# Shaping a nanobody against a gp18 domain-containing protein

The target is a cyanophage baseplate Pam3 plug gp18 domain-containing protein from Leptotrichiaceae.

Target sequence, possibly a single domain: MRINLDKSLIPLKFTLRVLDENFQLHFKEHKMLINDDELNPIFKSRLYLDIYNEDNKLILKNEKLVYGVPVGLYLSRDKNNNTSTDFPNAYIFPFSNDGIEKEVNFDNLNNTVFIEFIERE

Starting nanobody, numbered sequentially along the chain: QVQLVESGGGLVQPGGSLRLSCVDSRSTFDYVLMNWYRQAPGKERELVAALARGGFTAYADSVKGRFTISRDNAKNTVYLQMRDLKPEDTAVYYCNLLDASTLRLTPWGQGTQVTVSS

A model of the two together, with the target as the first chain:
């Protein structure tokens, strides 16, 4: 399944329903300075995700969207930092129609890169 | 249809080792995500290990440092190497793969039984 985002509204909130639970996905853009020339700064757009459960508890904070990598994969190791069994029973990841790796940024979003979600079970 | 076959389970003493295999019958072996799950009697199926693109891995806290997920593309096979097995590792183990072409999860197979008992 594909999450249909209006990227012109980023930072935006999107409600994802997984089974009988609602989750709030907060999509954010963060521009990273990639050169050391303060007079001519060059920024690279990156996309980030927060996830809240239906009790408004933050369960995933500031996860960078990485091509073909489901969110929360790296953060499962420490459940004491607001990660729990509350995490959505779905895989959420940026991907492309041709399966060939692409940069995940604002310009590519909804053009060549799309946010996919796949329910577990 | 993709059919995955799990194998390599058995009865082992505490502290022992097993290597589980998950074989894909297709000639192409391209996944977003490769998972091992387990289910003990009376419990929900739980994620044990995951391998994503770029070599990214994740493990359940209970198995970190003891289990290793890997792949062999020449054999169309995903492995779970289990070391220092404990009675609480007793379960049926399942592989579950997210196909990069279809973006569909593979159906659950029969699994392979791992029993850790003295």
């Amino acid at each position: 399944m594909r999450i249909n985002l209006d990227k012109s509204l980023i930072p935006l909130k999107f409600t994802l329903r997984v089974l009988d639970e609602n989750f709030q996905l907060h999509f954010k853009e963060h521009k990273m300075l990639i050169n050391d020339d303060e007079l001519n700064p060059i920024f690279k757009s990156r996309l980030y995700l927060d996830i809240y459960n239906e009790d408004n508890k933050l369960i995933l904070k500031n996860e960078k969207l990485v091509y073909g990598v489901p969110v929360g994969l790296y953060l499962s190791r420490d459940k004491n930092n607001n990660t729990s069994t509350d995490f959505p029973n779905a895989y959420i990841f940026p991907f492309s129609n041709d399966g060939i790796e692409k940069e995940v940024n604002f310009d590519n979003l909804n053009n060549t890169v799309f946010i996919e979600f796949i329910e577990r079970e | 249809q993709v059919q995955l076959v799990e194998s390599g389970g058995g009865l082992v003493q505490p502290g022992g080792s097993l290597r589980l295999s998950c074989v894909d019958s297709r000639s192409t072996f391209d996944y977003v995500l490769m998972n091992w799950y387990r289910q003990a009697p009376g419990k929900e199926r739980e994620l044990v290990a995951a391998l994503a693109r770029g070599g990214f891995t994740a493990y359940a806290d209970s198995v970190k440092g003891r289990f290793t997920i890997s792949r062999d593309n020449a054999k169309n096979t995903v492995y779970l190497q289990m070391r220092d097995l404990k009675p609480e590792d007793t379960a049926v183990y399942y592989c579950n793969l997210l196909d990069a072409s279809t973006l569909r999860l593979t159906p659950w197979g029969q699994g392979t039984q791992v029993t850790v008992s003295s």

Every structure and every effect on binding described here comes from computation, not from laboratory measurement.

## 1. What does L33Y+Y59N+L103I do?

Nanobody L33, in the CDR1 loop, rests against target P70 and Y91, while L103 in CDR3 meets target F93, F95 and E116. Y59 in CDR2 has no lasting contact.

Result: Predicted binding is sharply reduced. No reliable binding orientation emerges, so contacts cannot show which substitution is responsible.

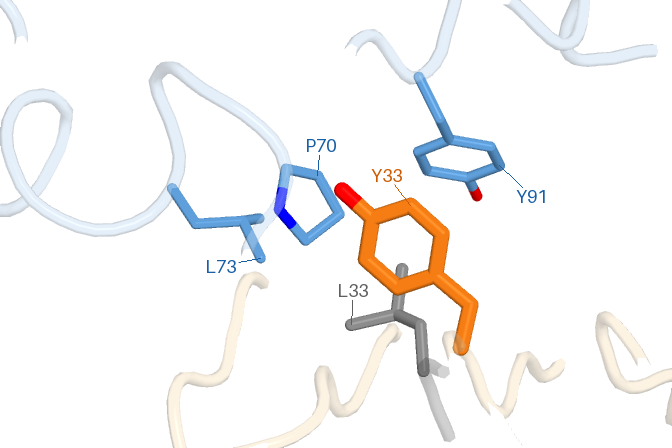
L33Y near target P70, L73 and Y91, with the old side chain gray, the new one orange and target residues blue. The close-ups each come from a single predicted structure, whose polar contacts are dashed; the text follows the consensus of the predictions, so the two can differ.

## 2. How does L33F+A58L fare?

This candidate puts phenylalanine in place of the leucine touching target P70 and Y91. It also enlarges CDR2's A58, which lies against target L73.

Result: The pair is predicted to destabilize the complex severely. The nanobody cannot be placed with confidence. Both side chains grow, so crowding at either site is plausible.

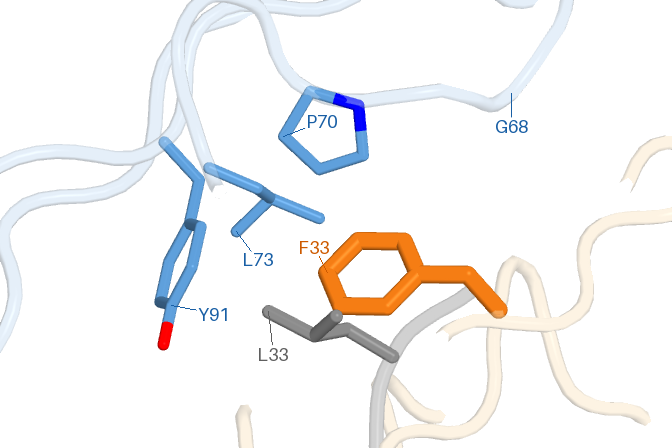
L33F beside target G68, P70, L73 and Y91.

## 3. What happens with R53K+F56W+L98R?

In CDR2, R53 touches target F95 and hydrogen-bonds to the backbone of target G99, while F56 meets target V69 and Y74. CDR3's L98 sits against target F93 and I118.

Result: These substitutions are predicted to weaken binding greatly. The new contacts are uncertain. Placing a charged arginine among hydrophobic target residues could be costly, though that change is not tested alone.

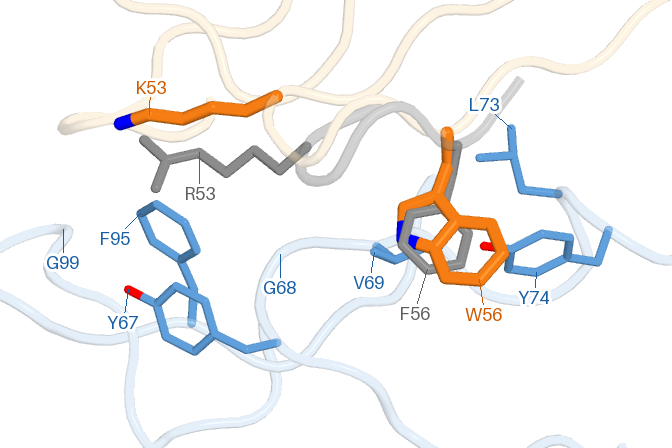
F56W and R53K overlaid on the earlier design's pose, near target V69, Y74, F95 and G99.

## 4. What comes of N35V+N96L+A100T?

CDR1's N35 hydrogen-bonds to target Y91. In CDR3, N96 only grazes that tyrosine, and A100 just reaches target F95.

Result: Predicted binding is much reduced, and no dependable arrangement is found. Valine cannot make asparagine's side-chain hydrogen bond, but the other substitutions may matter as much.

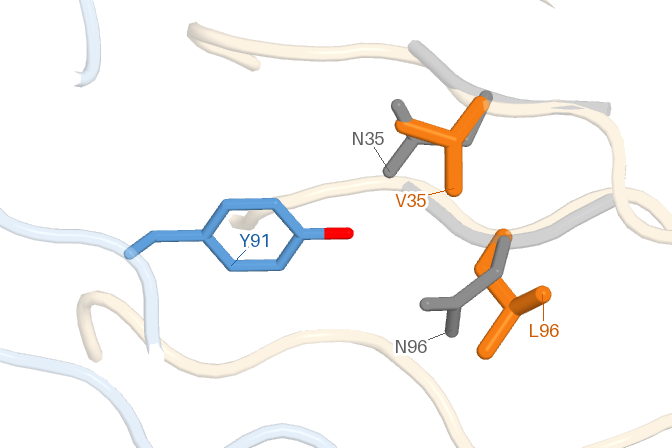
N35V and N96L near target Y91, superimposed on the earlier design's pose.

## 5. What does A100Y do alone?

A large aromatic side chain replaces the CDR3 alanine that brushes target F95.

Result: A100Y is predicted to weaken binding. The tyrosine contacts target F95 and G99 and hydrogen-bonds to the target backbone at G99 and I100, while nanobody L33 gains target L73. However, nanobody R53 loses its hold on target F95 and G99. The tyrosine seems to displace a neighbor, so its new contacts come at a price.

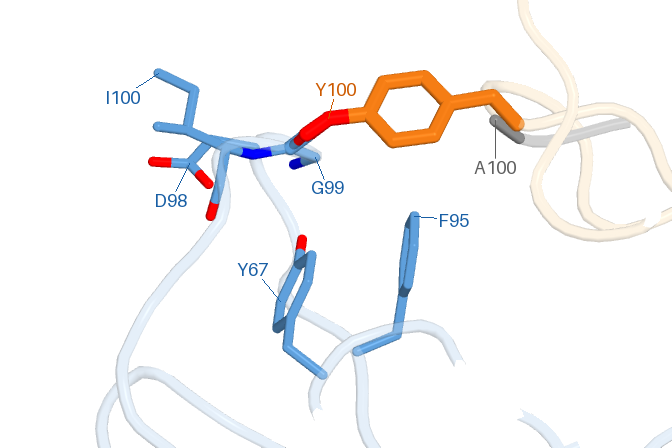
A100Y among target Y67, F95, G99 and I100.

## 6. How does L33Y+Y59F compare?

Tyrosine again replaces the leucine against target P70 and Y91. Nanobody Y59, which has no regular target partner, now loses only its hydroxyl.

Result: The candidate is predicted to destabilize the complex greatly, and its orientation is unresolved. Every candidate with a ring at nanobody position 33 has behaved this way, suggesting limited room there, although none isolates the change.

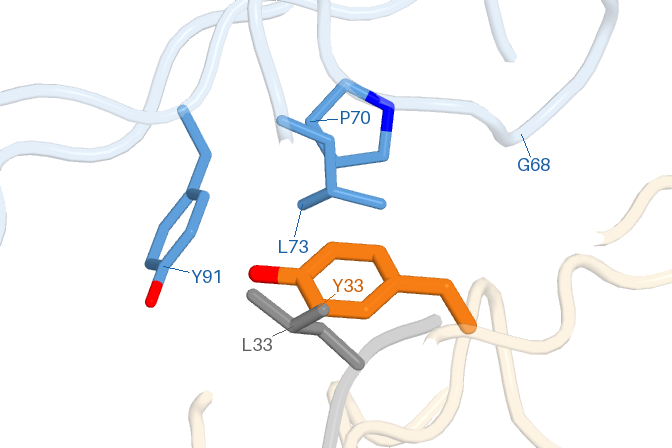
L33Y with target G68, P70, L73 and Y91.

## 7. What follows from V32F+L103Y+L105S?

CDR1's V32 touches target G68, F93 and F95. In CDR3, L103 meets target F93, F95 and E116, and L105 covers target Y91 and I118.

Result: Predicted binding is steeply reduced, leaving the starting nanobody as the best design so far. There is no trustworthy structure to inspect. Added bulk at nanobody position 32 or 103, or lost hydrophobic surface at 105, could each contribute.

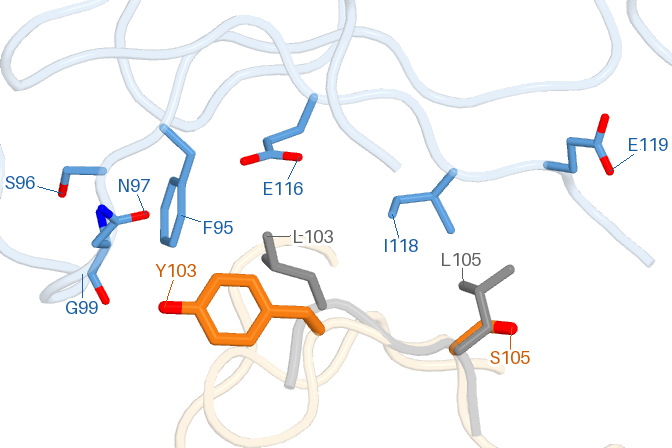
L103Y and L105S placed on the earlier design's pose, near target F95, E116 and I118.

## 8. What is the effect of R53H+T102D?

Histidine replaces the CDR2 arginine that reaches target F95 and the G99 backbone. CDR3's T102 makes no persistent contact.

Result: Predicted binding is improved, and this becomes the best design so far. H53 lies against target Y67, G68 and E101, hydrogen-bonding to the glutamate. The compact polar ring may suit these loops better than a long, flexible arginine. Nanobody D102 still has no regular partner, making histidine the likelier cause, but the two are not tested separately.

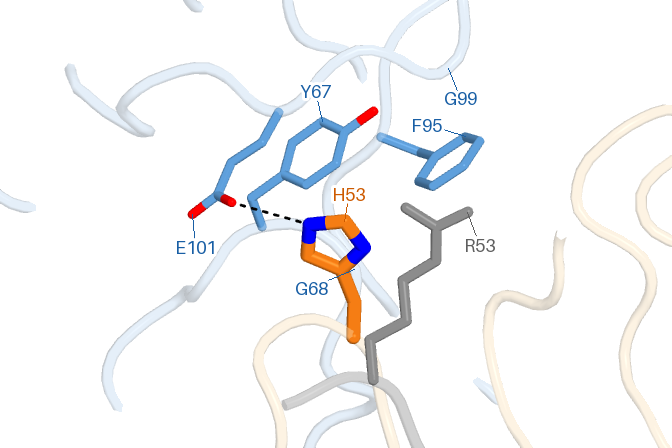
R53H amid target Y67, G68, F95, G99 and E101.

## 9. How does V32G+A58L perform?

Nanobody V32 gives up the side chain touching target G68, F93 and F95. Nanobody A58, now against target L73 and Y74, grows to leucine.

Result: This pair is predicted to weaken binding drastically, with no clear placement on the target. Glycine may leave a gap or loosen CDR1, and leucine may crowd the target loop, as it might in candidate 2.

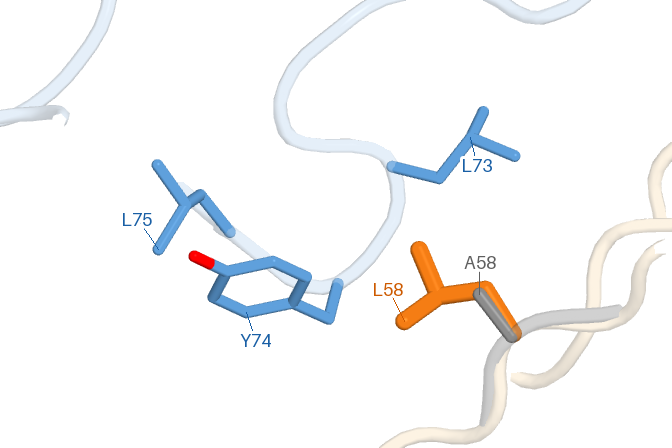
A58L overlaid on the earlier design's pose, beside target L73, Y74 and L75.

## 10. What about A52G+L103R+L105I?

CDR2's A52 touches target V69. In CDR3, L103 lies across target F93, F95 and E116, while L105 contacts target Y91.

Result: The combination is predicted to destabilize the complex heavily. Its geometry is too uncertain to assign contacts. Arginine could in principle pair with target E116, but its charge may be a poor match for the adjacent phenylalanines.

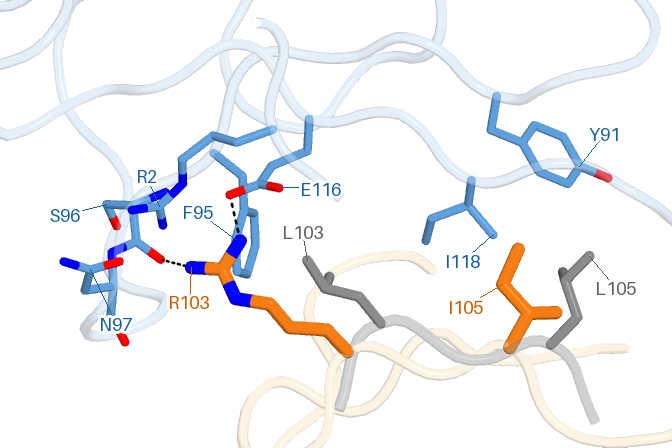
L103R and L105I near target Y91, F95, E116 and I118.

## 11. What does F56V change?

In the best design so far, CDR2's F56 rests on target V66 and V69. Valine is also hydrophobic, but much smaller.

Result: F56V is predicted to stabilize the complex and is carried forward. V56 keeps the contact with target V69 and lets go of target V66. The contacts alone do not explain the gain, though a compact side chain may fit this loop with less strain.

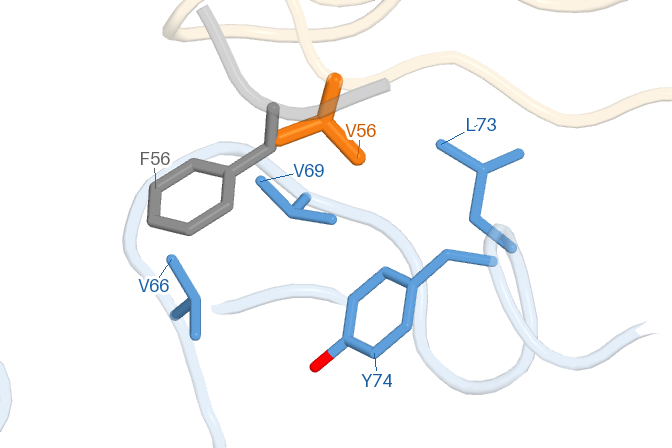
F56V beside target V66, V69, L73 and Y74.

## 12. Where does L33V+N35M+V56L lead?

Nanobody L33 currently touches target P70, L73 and Y91, and nanobody N35 hydrogen-bonds to that tyrosine. The new V56 sits on target V69.

Result: Predicted binding is greatly reduced. V33 retains only target P70, M35 touches target Y91 without the hydrogen bond, and L56 still meets target V69. A looser grip around target L73 and Y91 is a likely explanation, though no single substitution can be blamed.

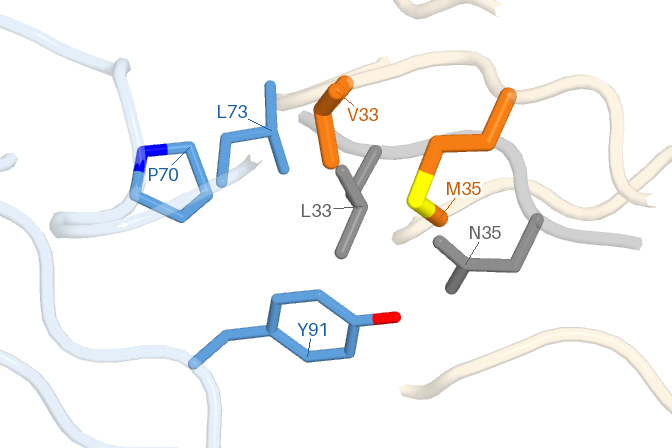
L33V and N35M with target P70, L73 and Y91.

## 13. How does A52L play out?

This candidate enlarges the CDR2 alanine lying against target V69.

Result: A52L is predicted to weaken binding substantially. The leucine reaches target V69, P70 and L73, but nanobody H53 loses target E101, hydrogen bond included, and nanobody V56 loses target V69. The extra bulk probably pushes neighboring CDR2 residues away from their partners.

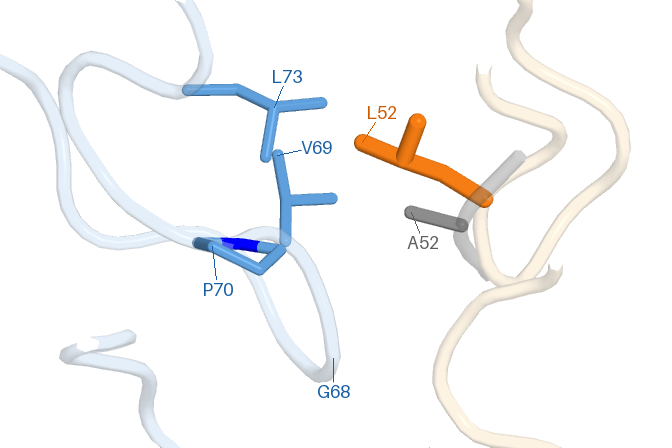
A52L near target G68, V69, P70 and L73.

## 14. What happens with T57I?

CDR2's T57 makes only glancing contact with target Y74. Isoleucine keeps its branched shape but lacks the hydroxyl.

Result: The substitution is predicted to destabilize the complex severely. I57 has no consistent contact, and the nanobody shifts: its A52 leaves target V69, and its H53 loses the hydrogen bond to target E101. Threonine may help hold CDR2 in position while contributing little direct contact.

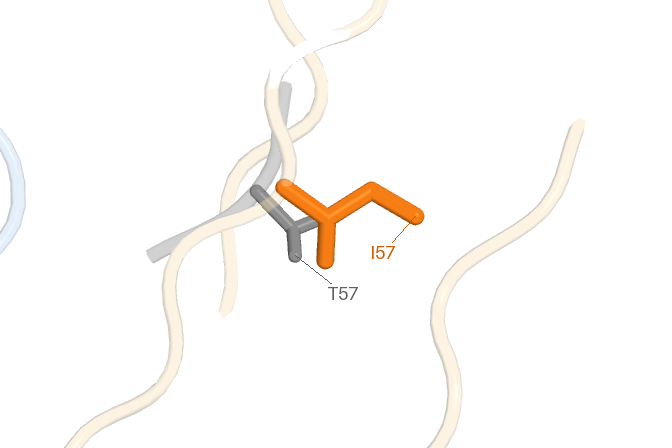
T57I, with no target residue near enough to draw.

## 15. What does D99L+L103F+L105F bring?

All three sites lie in CDR3. L103 touches target F93, F95 and E116, L105 meets target Y91 and I118, and D99 has no stable partner on the target.

Result: This candidate is predicted to strengthen binding and becomes the best design so far. Both phenylalanines keep the leucines' contacts, with F103 adding target I118 and F105 adding target E121. L99 remains unengaged. Meanwhile, nanobody V32 loses target G68, and nanobody N35 and Y37 lose their hydrogen bonds to target Y91. Broader coverage of the target's aromatic strands may outweigh those losses, but the credit belongs to the set.

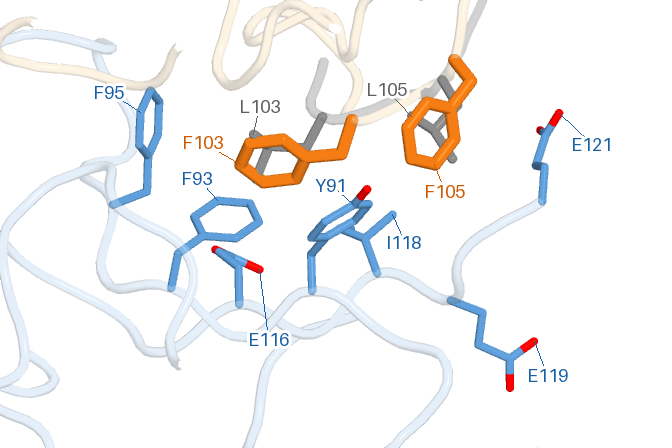
L103F and L105F with target Y91, F93, F95, E116, I118 and E121.

## 16. How does L33V+V56W+A100Q fare?

Nanobody L33 contacts target P70 and Y91, V56 meets target V69, and A100 now rests on target F95.

Result: Predicted binding is reduced. V33 keeps target Y91 but loses P70, W56 reaches target V66 and V69, and Q100 stays on target F95. Nanobody N35 regains its hydrogen bond to target Y91, and nanobody D61 forms one with target S76. The lost proline contact or renewed bulk at position 56 may outweigh these gains.

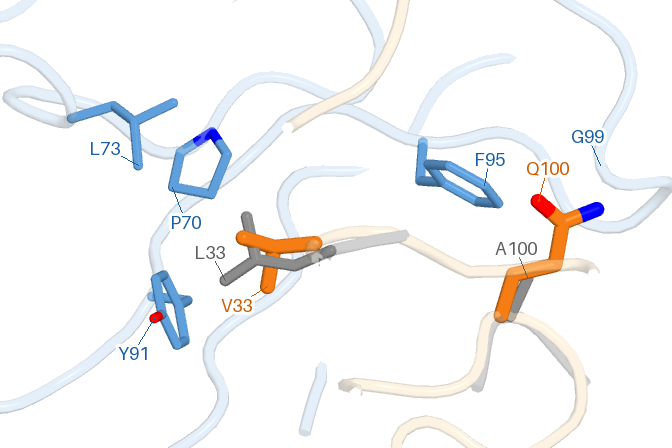
L33V and A100Q near target P70, Y91 and F95.

## 17. What is the effect of F103Q?

Polar glutamine replaces the CDR3 ring spanning target F93, F95, E116 and I118.

Result: F103Q is predicted to weaken binding sharply and is not kept. Q103 retains only target I118 from that patch and hydrogen-bonds to the backbone of target M1. Nanobody F105 also loses target I118. This lone substitution suggests that hydrophobic coverage here matters more than a new polar bond.

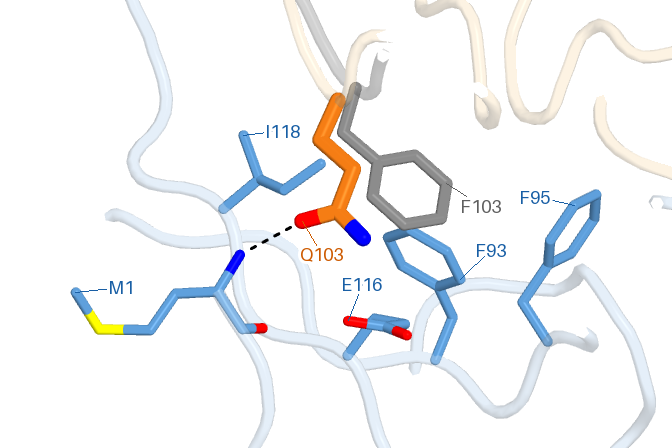
F103Q among target M1, F93, F95, E116 and I118.

## What does this target want from a binder?

The best design overall is candidate 15, carrying R53H+F56V+D99L+T102D+L103F+L105F. Its predicted binding is greatly improved over the start, with moderate confidence in the modelled interface.

Final sequence: QVQLVESGGGLVQPGGSLRLSCVDSRSTFDYVLMNWYRQAPGKERELVAALAHGGVTAYADSVKGRFTISRDNAKNTVYLQMRDLKPEDTAVYYCNLLLASDFRFTPWGQGTQVTVSS

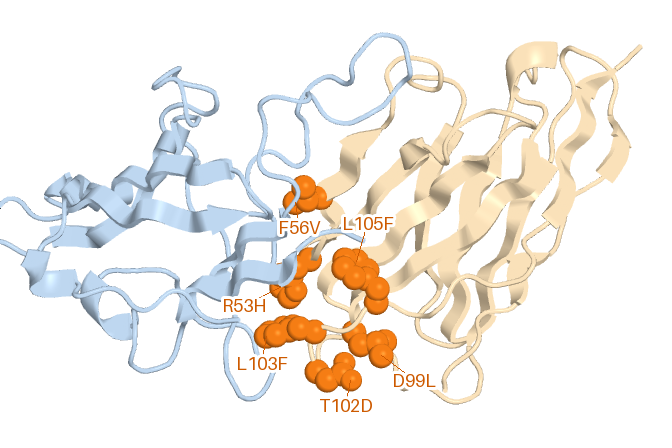
The whole final complex, with the target pale blue, the nanobody pale orange and side chains that differ from the start as orange spheres.

The predictions favor hydrophobic coverage of the target strands bearing Y91, F93, F95 and I118. Nanobody F103 and F105 supply broad rings, supported by V32, L98 and a small A100. The evidence is most direct at position 103, where glutamine alone brings a large predicted loss.

Against the target's loops, they favor compact side chains. Nanobody V56 meets target V69, while A50 and A58 meet target L73. H53 provides a hydrogen bond to target E101, and framework L47 touches target R77. Nanobody L33 bridges target P70 and Y91, and every candidate that enlarges or shortens it fares worse, though always alongside other substitutions.

The predictions disfavor bulk at nanobody positions 52, 56 and 100, and isoleucine in place of T57. They also suggest judging a substitution by its neighbors: A52L and A100Y each gain contacts while costing nearby residues theirs, and both are predicted to weaken binding.